Biochemist: What is the target, and where does the binder sit?

Structural biologist: It is a small protein from an uncultured bacterium, encoded by extrachromosomal DNA RGI00343. The binder, a nanobody, sits on strands and loops that mix acidic and hydrophobic side chains. Every structure and outcome here is a computed prediction, with no binding measured.

Biochemist: These are the sequences, numbered sequentially rather than by an antibody scheme.

Target: MQAMLQGKFMEQKSRTSKKTGEVIPLACIYSGGEVVEVVNADLSELEFGTEVSIPVLISSGNYGLYVRAVVDEE

Starting nanobody: EVQLVESGGGLVQAGGSLGLSCSASGLILRSYNVGWYRQAPGKQREFVARILAVGATSYADTVKGRFTISRDNAKNTVYLQMNSLKPEDTAVYYCSSRKKGGPDYWGQGTLVTVSS

In silico complex, binder last:
Amino acid sequence: MQAMLQGKFMEQKSRTSKKTGEVIPLACIYSGGEVVEVVNADLSELEFGTEVSIPVLISSGNYGLYVRAVVDEE
Amino acid sequence: EVQLVESGGGLVQAGGSLGLSCSASGLILRSYNVGWYRQAPGKQREFVARILAVGATSYADTVKGRFTISRDNAKNTVYLQMNSLKPEDTAVYYCSSRKKGGPDYWGQGTLVTVSS
């Protein structure tokens, strides 16, 4: 499901994929009283507390909602 | 080789609207963080709006609710729709693009004059 996530940019994080060794950016966005981690989003250009609107893909996983950036690789 | 060209500037009365365009050649804007900045005479260049490669958008407080940034990938163009214009919006507007680890690119600017 595609949606627009609106909130405040809190923190840029990353993780390394064990499968590929790739460094995957993670952006933490405070929205609706919660911090949402957006996978595959590099918002490091933004300052802490910047209000942002970002398109995301939301899917269900075994551990709750999975939120990731809309990536148009083509 | 890389060229960013702003267009759409002009003279408009306060309360009016104006749409700016930033067209690129020599690079694919979708892969870049693209921003609009402005500089009024005697002032420092200031941030207006940006759209990041991942589609995230953010605005300066002074323009929130009045300006909208968008991107058309088919035309390799980023837009700034400016509504409810005020005399204090008078400035030269610049388009800029950047990618992590690369240089910043800038256009030549387009003049927007808002008369009272």

Each design makes substitutions in the parent, the best nanobody so far. Which binds more strongly, the parent or a design with V54I, A56S and S58R?

Structural biologist: The parent is predicted to, by far. In its CDR2, Val54 rests on target Ala69, Ala56 nestles against target Leu43 and Ile54, and Ser58 grazes the surface. The design has no reliable placement, perhaps because larger or more polar side chains fit poorly here.

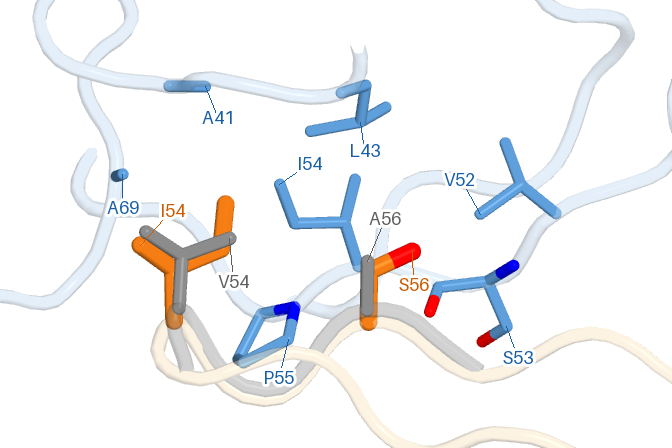
V54I and A56S overlaid on the parent's pose near target Leu43, Ile54 and Ala69, with old side chains gray, new ones orange and target residues blue. Here and below, any dashes link polar atoms that lie close in one sampled model; the text counts only contacts that most of the models share.

Biochemist: Do N33F, L52I, G55S and T57L weaken the hold?

Structural biologist: Yes, the predicted hold is much weaker, with no dependable pose. Binder Asn33 in CDR1 hydrogen-bonds to target Glu45, which a phenylalanine side chain cannot do. Binder Leu52, against target Leu43 and Leu46, also changes shape, so the cause is uncertain.

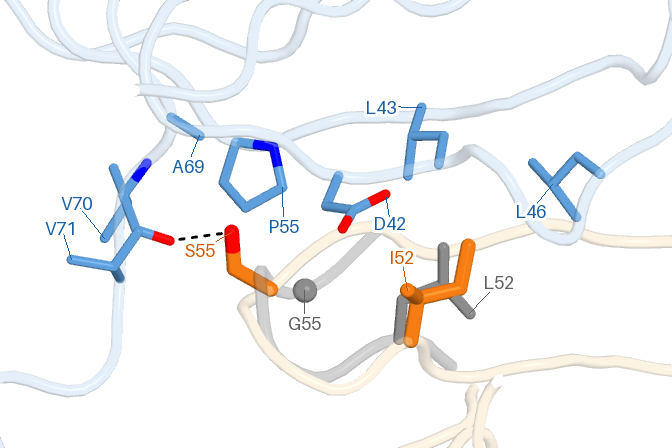
L52I and G55S near target Leu43, Leu46 and Pro55.

Biochemist: True or false: R30Y, R50K, L52I and K100V make binding less tight.

Structural biologist: True, far less tight in the prediction, and the placement is unclear. The parent's Arg30 and Arg50 form salt bridges with target Asp72 and Glu45 respectively. Tyrosine drops the charge, while lysine keeps it with less reach and fewer hydrogen-bond donors.

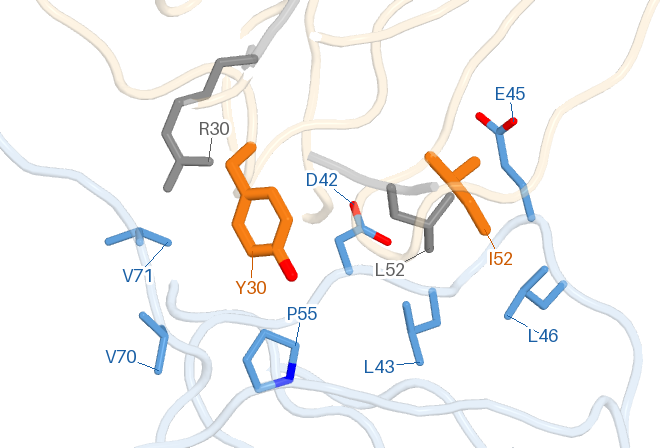
L52I and R30Y with target Leu43, Glu45 and Leu46.

Biochemist: Suppose I claim that N33R with R50T binds about as well as the parent.

Structural biologist: False; it is predicted to bind worse and finds no settled position. Both substitutions replace partners of target Glu45. The net charge is unchanged, which suggests that where the arginine sits matters.

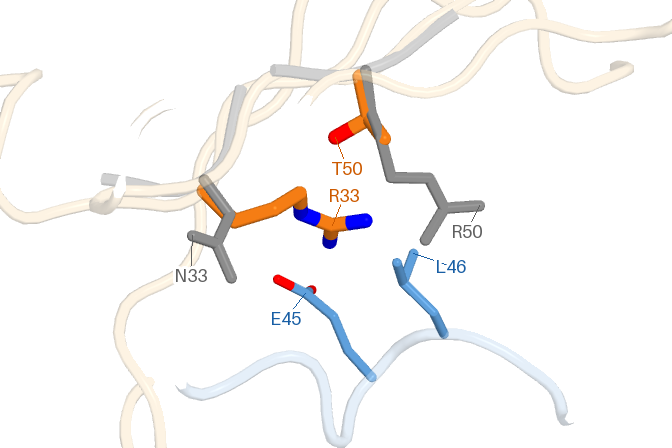
N33R and R50T beside target Glu45 and Leu46.

Biochemist: How does a design with R30M, L52F, V54M and K100Q rank?

Structural biologist: Far below the parent in predicted binding. It removes two positive charges near target Asp72 and Asp42 and enlarges two hydrophobic contact residues. Without a credible pose, I cannot separate those effects.

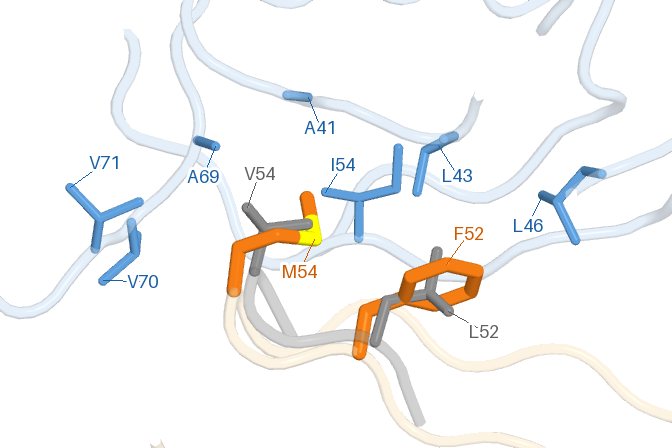
V54M and L52F near target Leu43, Leu46 and Ala69.

Biochemist: Is the grip reduced by R30I and A56G?

Structural biologist: Yes, sharply in the model, which cannot place it reliably. Isoleucine cannot pair with target Asp72. Glycine removes the methyl group lying against target Leu43 and Ile54, and may loosen CDR2.

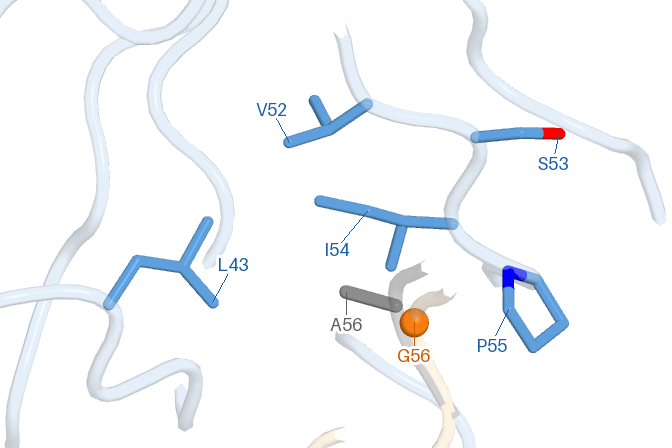
A56G beside target Leu43 and Ile54.

Biochemist: True or false: I28L, L29F, S58N and R98K give looser binding.

Structural biologist: False; predicted binding is roughly equal, so the parent stays. Binder Asn58 settles against target Thr50, while Lys98 in CDR3 only brushes target Glu45, where arginine makes a salt bridge. Binder Arg30 trades target Asp72 for Glu74, and binder Asn73 hydrogen-bonds to that aspartate. Gains and losses may cancel. Binder positions 28 and 29 make no lasting contact.

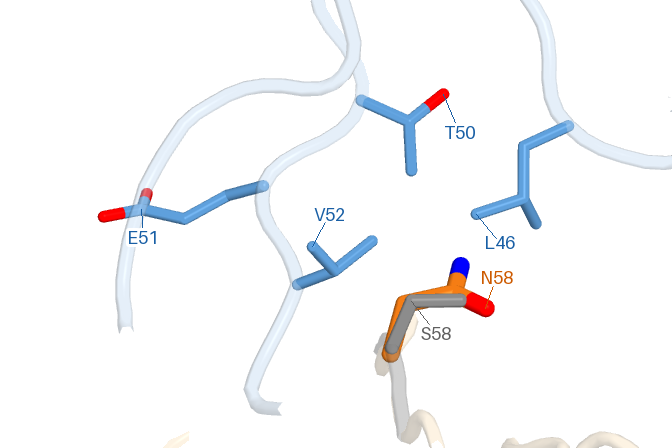
S58N near target Leu46, Thr50 and Glu51.

Biochemist: Would it be true to call a design with L52H, G55K, T57V and K100H the parent's equal?

Structural biologist: No, it is expected to bind far worse and has no clear pose. Histidine brings polarity to the target's Leu43 and Leu46, and lysine adds bulk where binder Gly55 skims target Ser53 and Pro55. Either might hurt.

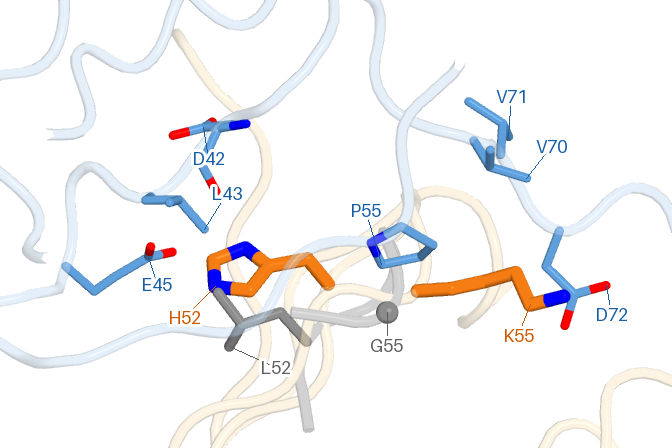
L52H and G55K with target Leu43, Glu45 and Pro55.

Biochemist: Which is stronger, the parent or a design with V54I, T57Y and K100Y?

Structural biologist: The parent, by a wide predicted margin; the design has no trustworthy placement. The parent's Thr57 bonds to target Ser53 backbone to backbone, which tyrosine could also do, and its Lys100 hardly reaches target Asp42. These contacts don't explain the drop.

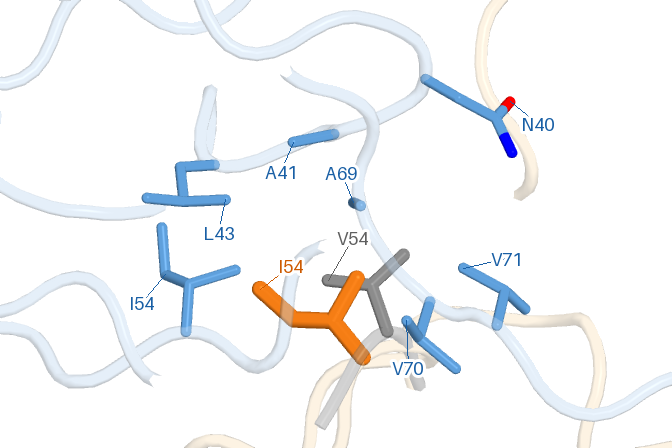
V54I near target Ala41, Leu43 and Ala69.

Biochemist: Do R30N, V54I, A56L and T57G loosen the hold?

Structural biologist: Yes, greatly, according to the prediction, and the pose is uncertain. Leucine may crowd the space that binder Ala56 occupies by target Leu43 and Ile54, and glycine could slacken the backbone pairing with target Ser53.

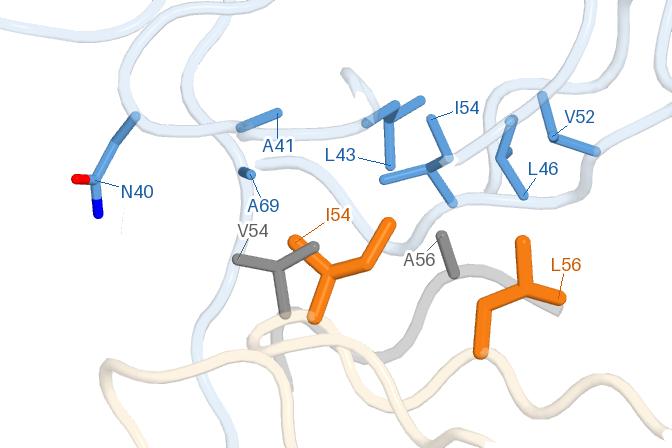
V54I and A56L near target Leu43, Ile54 and Ala69.

Biochemist: True or false: T57Y with S58N binds less tightly.

Structural biologist: False; it is predicted to bind more tightly and becomes the parent. Binder Tyr57 keeps the backbone hydrogen bond to target Ser53 and lays its ring against that residue and target Met4. Binder Asn58 meets target Thr50. The added packing seems to outweigh two lost salt bridges, binder Arg30 to target Asp72 and binder Lys64 to target Glu51.

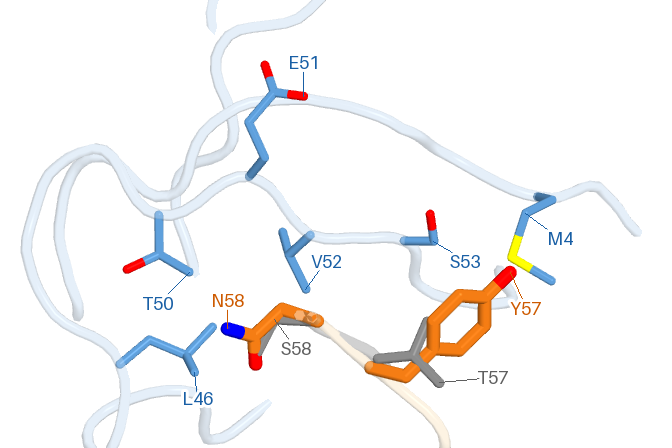
T57Y and S58N with target Met4, Thr50 and Ser53.

Biochemist: My claim is that N58L and R98K leave binding about the same.

Structural biologist: False; computed binding is far worse, without a dependable pose. Binder Arg98 only grazes target Glu45 in this parent, and lysine is tolerated there in an earlier design. That casts suspicion on leucine, which replaces a polar amide beside target Thr50, though it isn't tested alone.

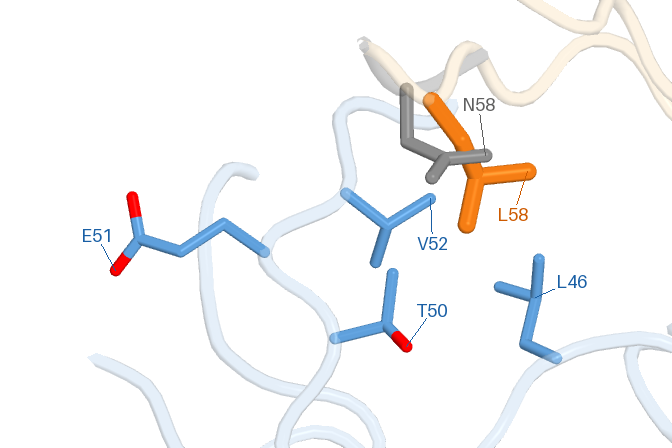
N58L overlaid on the parent's pose near target Leu46 and Thr50.

Biochemist: Rank L29F, L52F, A53S and G102E against the parent.

Structural biologist: The design appears stronger in the prediction and is the new parent. Binder Phe52 keeps leucine's contacts with target Leu43 and Leu46 and extends to Glu45. Binder Arg50 stops packing against Glu45 and Leu46 but retains its salt bridge. The other three positions make no steady contact, so the ring is a plausible but unproven cause.

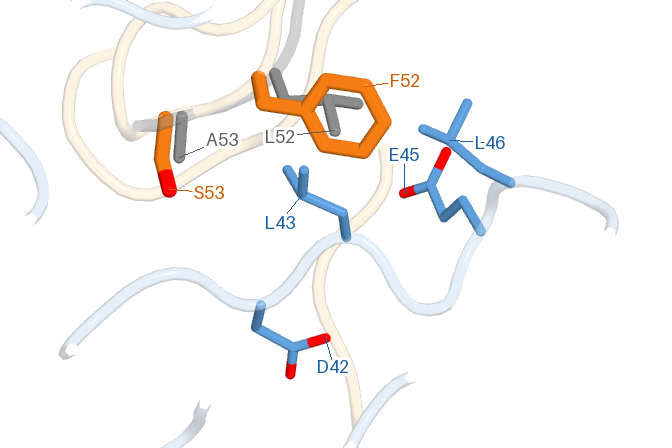
L52F and A53S near target Leu43, Glu45 and Leu46.

Biochemist: Do Y32N, F52L, Y57T and N58T reduce the hold?

Structural biologist: Yes, the modelled hold falls a long way. Binder Leu52 no longer reaches target Glu45, and Thr57 loses the packing on target Met4 and Ser53. The two threonines add hydrogen bonds to the target's backbone at Ser53 and Glu51, apparently too little to replace the rings. Binder position 32 stays out of contact.

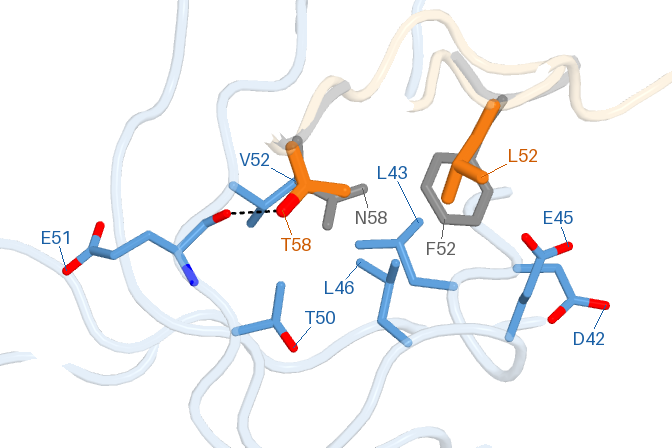
F52L and N58T with target Leu43, Glu45, Thr50 and Glu51.

Biochemist: True or false: I28L, S31R and V34T make binding less tight.

Structural biologist: False; predicted binding is tighter, and this becomes the parent. None of these CDR1 positions touches the target steadily, before or after, so contacts offer no explanation. The loop's shape or its added positive charge might contribute.

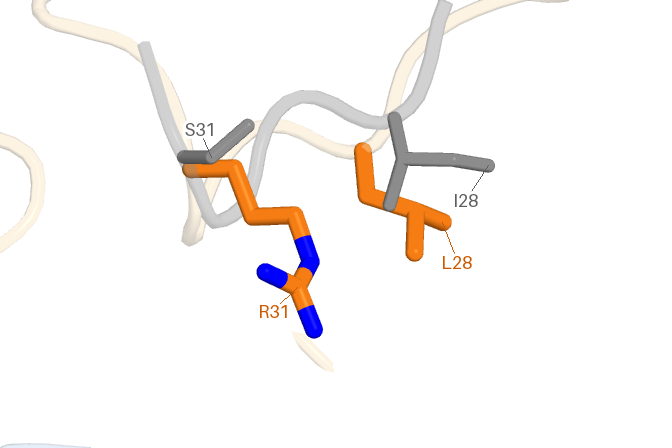
S31R and I28L, with no target residue close enough to draw.

Biochemist: I claim that R50Q, F52W and V54I match the parent. True?

Structural biologist: False; the design is predicted to bind worse. Binder Gln50 loses the salt bridge to target Glu45, and Trp52 and Asn33 lose touch with that residue too. Binder Ala56 leaves target Leu43. Binder Arg98 now pairs with Glu45, while Ile54 adds target Ala41 and Asn58 adds target Val52, but these gains seem insufficient.

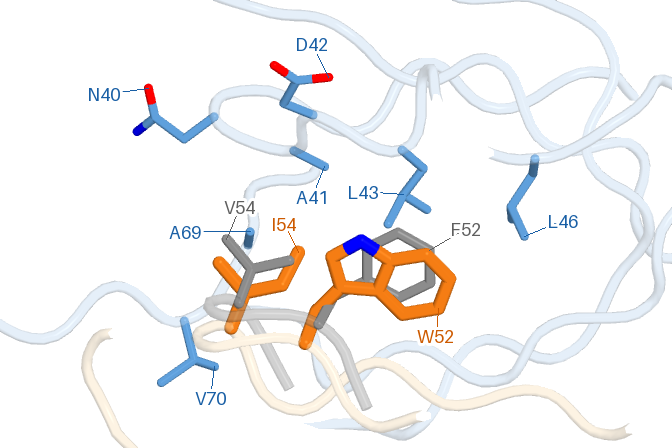
V54I and F52W near target Ala41, Leu43, Leu46 and Ala69.

Biochemist: Which binds more strongly, the parent or a design with N33Y, V54G, Y57F and N58G?

Structural biologist: The parent is predicted to be far stronger, and the design cannot be placed reliably. Tyrosine displaces the amide that bonds to target Glu45, and the glycines remove side chains touching target Ala69, Leu46 and Thr50. Phenylalanine keeps a ring at binder position 57, so it may matter least.

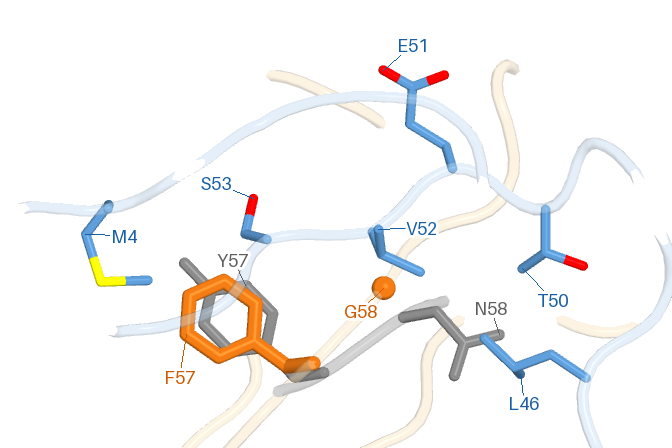
Y57F and N58G near target Met4, Leu46, Thr50 and Ser53.

Biochemist: Which design is best overall?

Structural biologist: The one carrying I28L, L29F, S31R, V34T, L52F, A53S, T57Y, S58N and G102E. It is predicted to bind far better than the starting nanobody, with a confidently modelled interface.

Its sequence is: EVQLVESGGGLVQAGGSLGLSCSASGLLFRRYNTGWYRQAPGKQREFVARIFSVGAYNYADTVKGRFTISRDNAKNTVYLQMNSLKPEDTAVYYCSSRKKGEPDYWGQGTLVTVSS

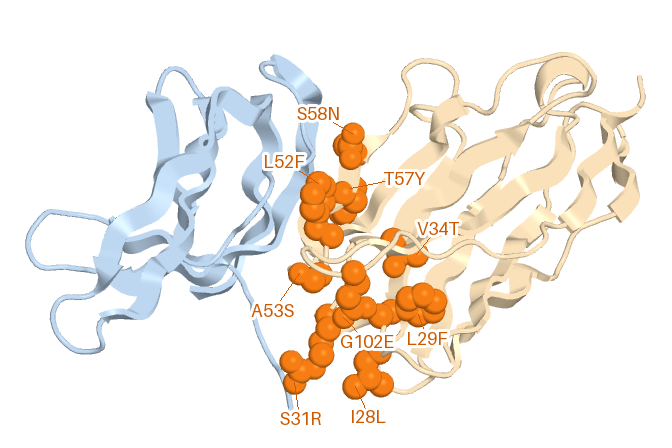
The final complex, with the target pale blue, the binder pale orange and side chains that differ from the start as orange spheres.

Biochemist: What does this target want from a binder?

Structural biologist: The predictions favor an interface built mainly on CDR2. Binder Phe52 covers target Leu43, Glu45 and Leu46, and Tyr57 lies on target Met4 and Ser53 while pairing backbones with the latter. Between them, small hydrophobic Val54 and Ala56 fit against target Ala69, Leu43 and Ile54. Polar Asn58 meets target Leu46 and Thr50.

Target Glu45 is best served by a hydrogen bond from binder Asn33 and a salt bridge from Arg50. At the edges, binder Lys100 pairs with target Asp42 and Arg30 rests on target Glu74.

Designs that replace binder Asn33, Arg50, Val54 or Ala56, put glycine at 56 to 58, or give up both aromatic rings all fare worse in the predictions. Those substitutions always come in groups, so they are patterns to avoid rather than verdicts on single residues.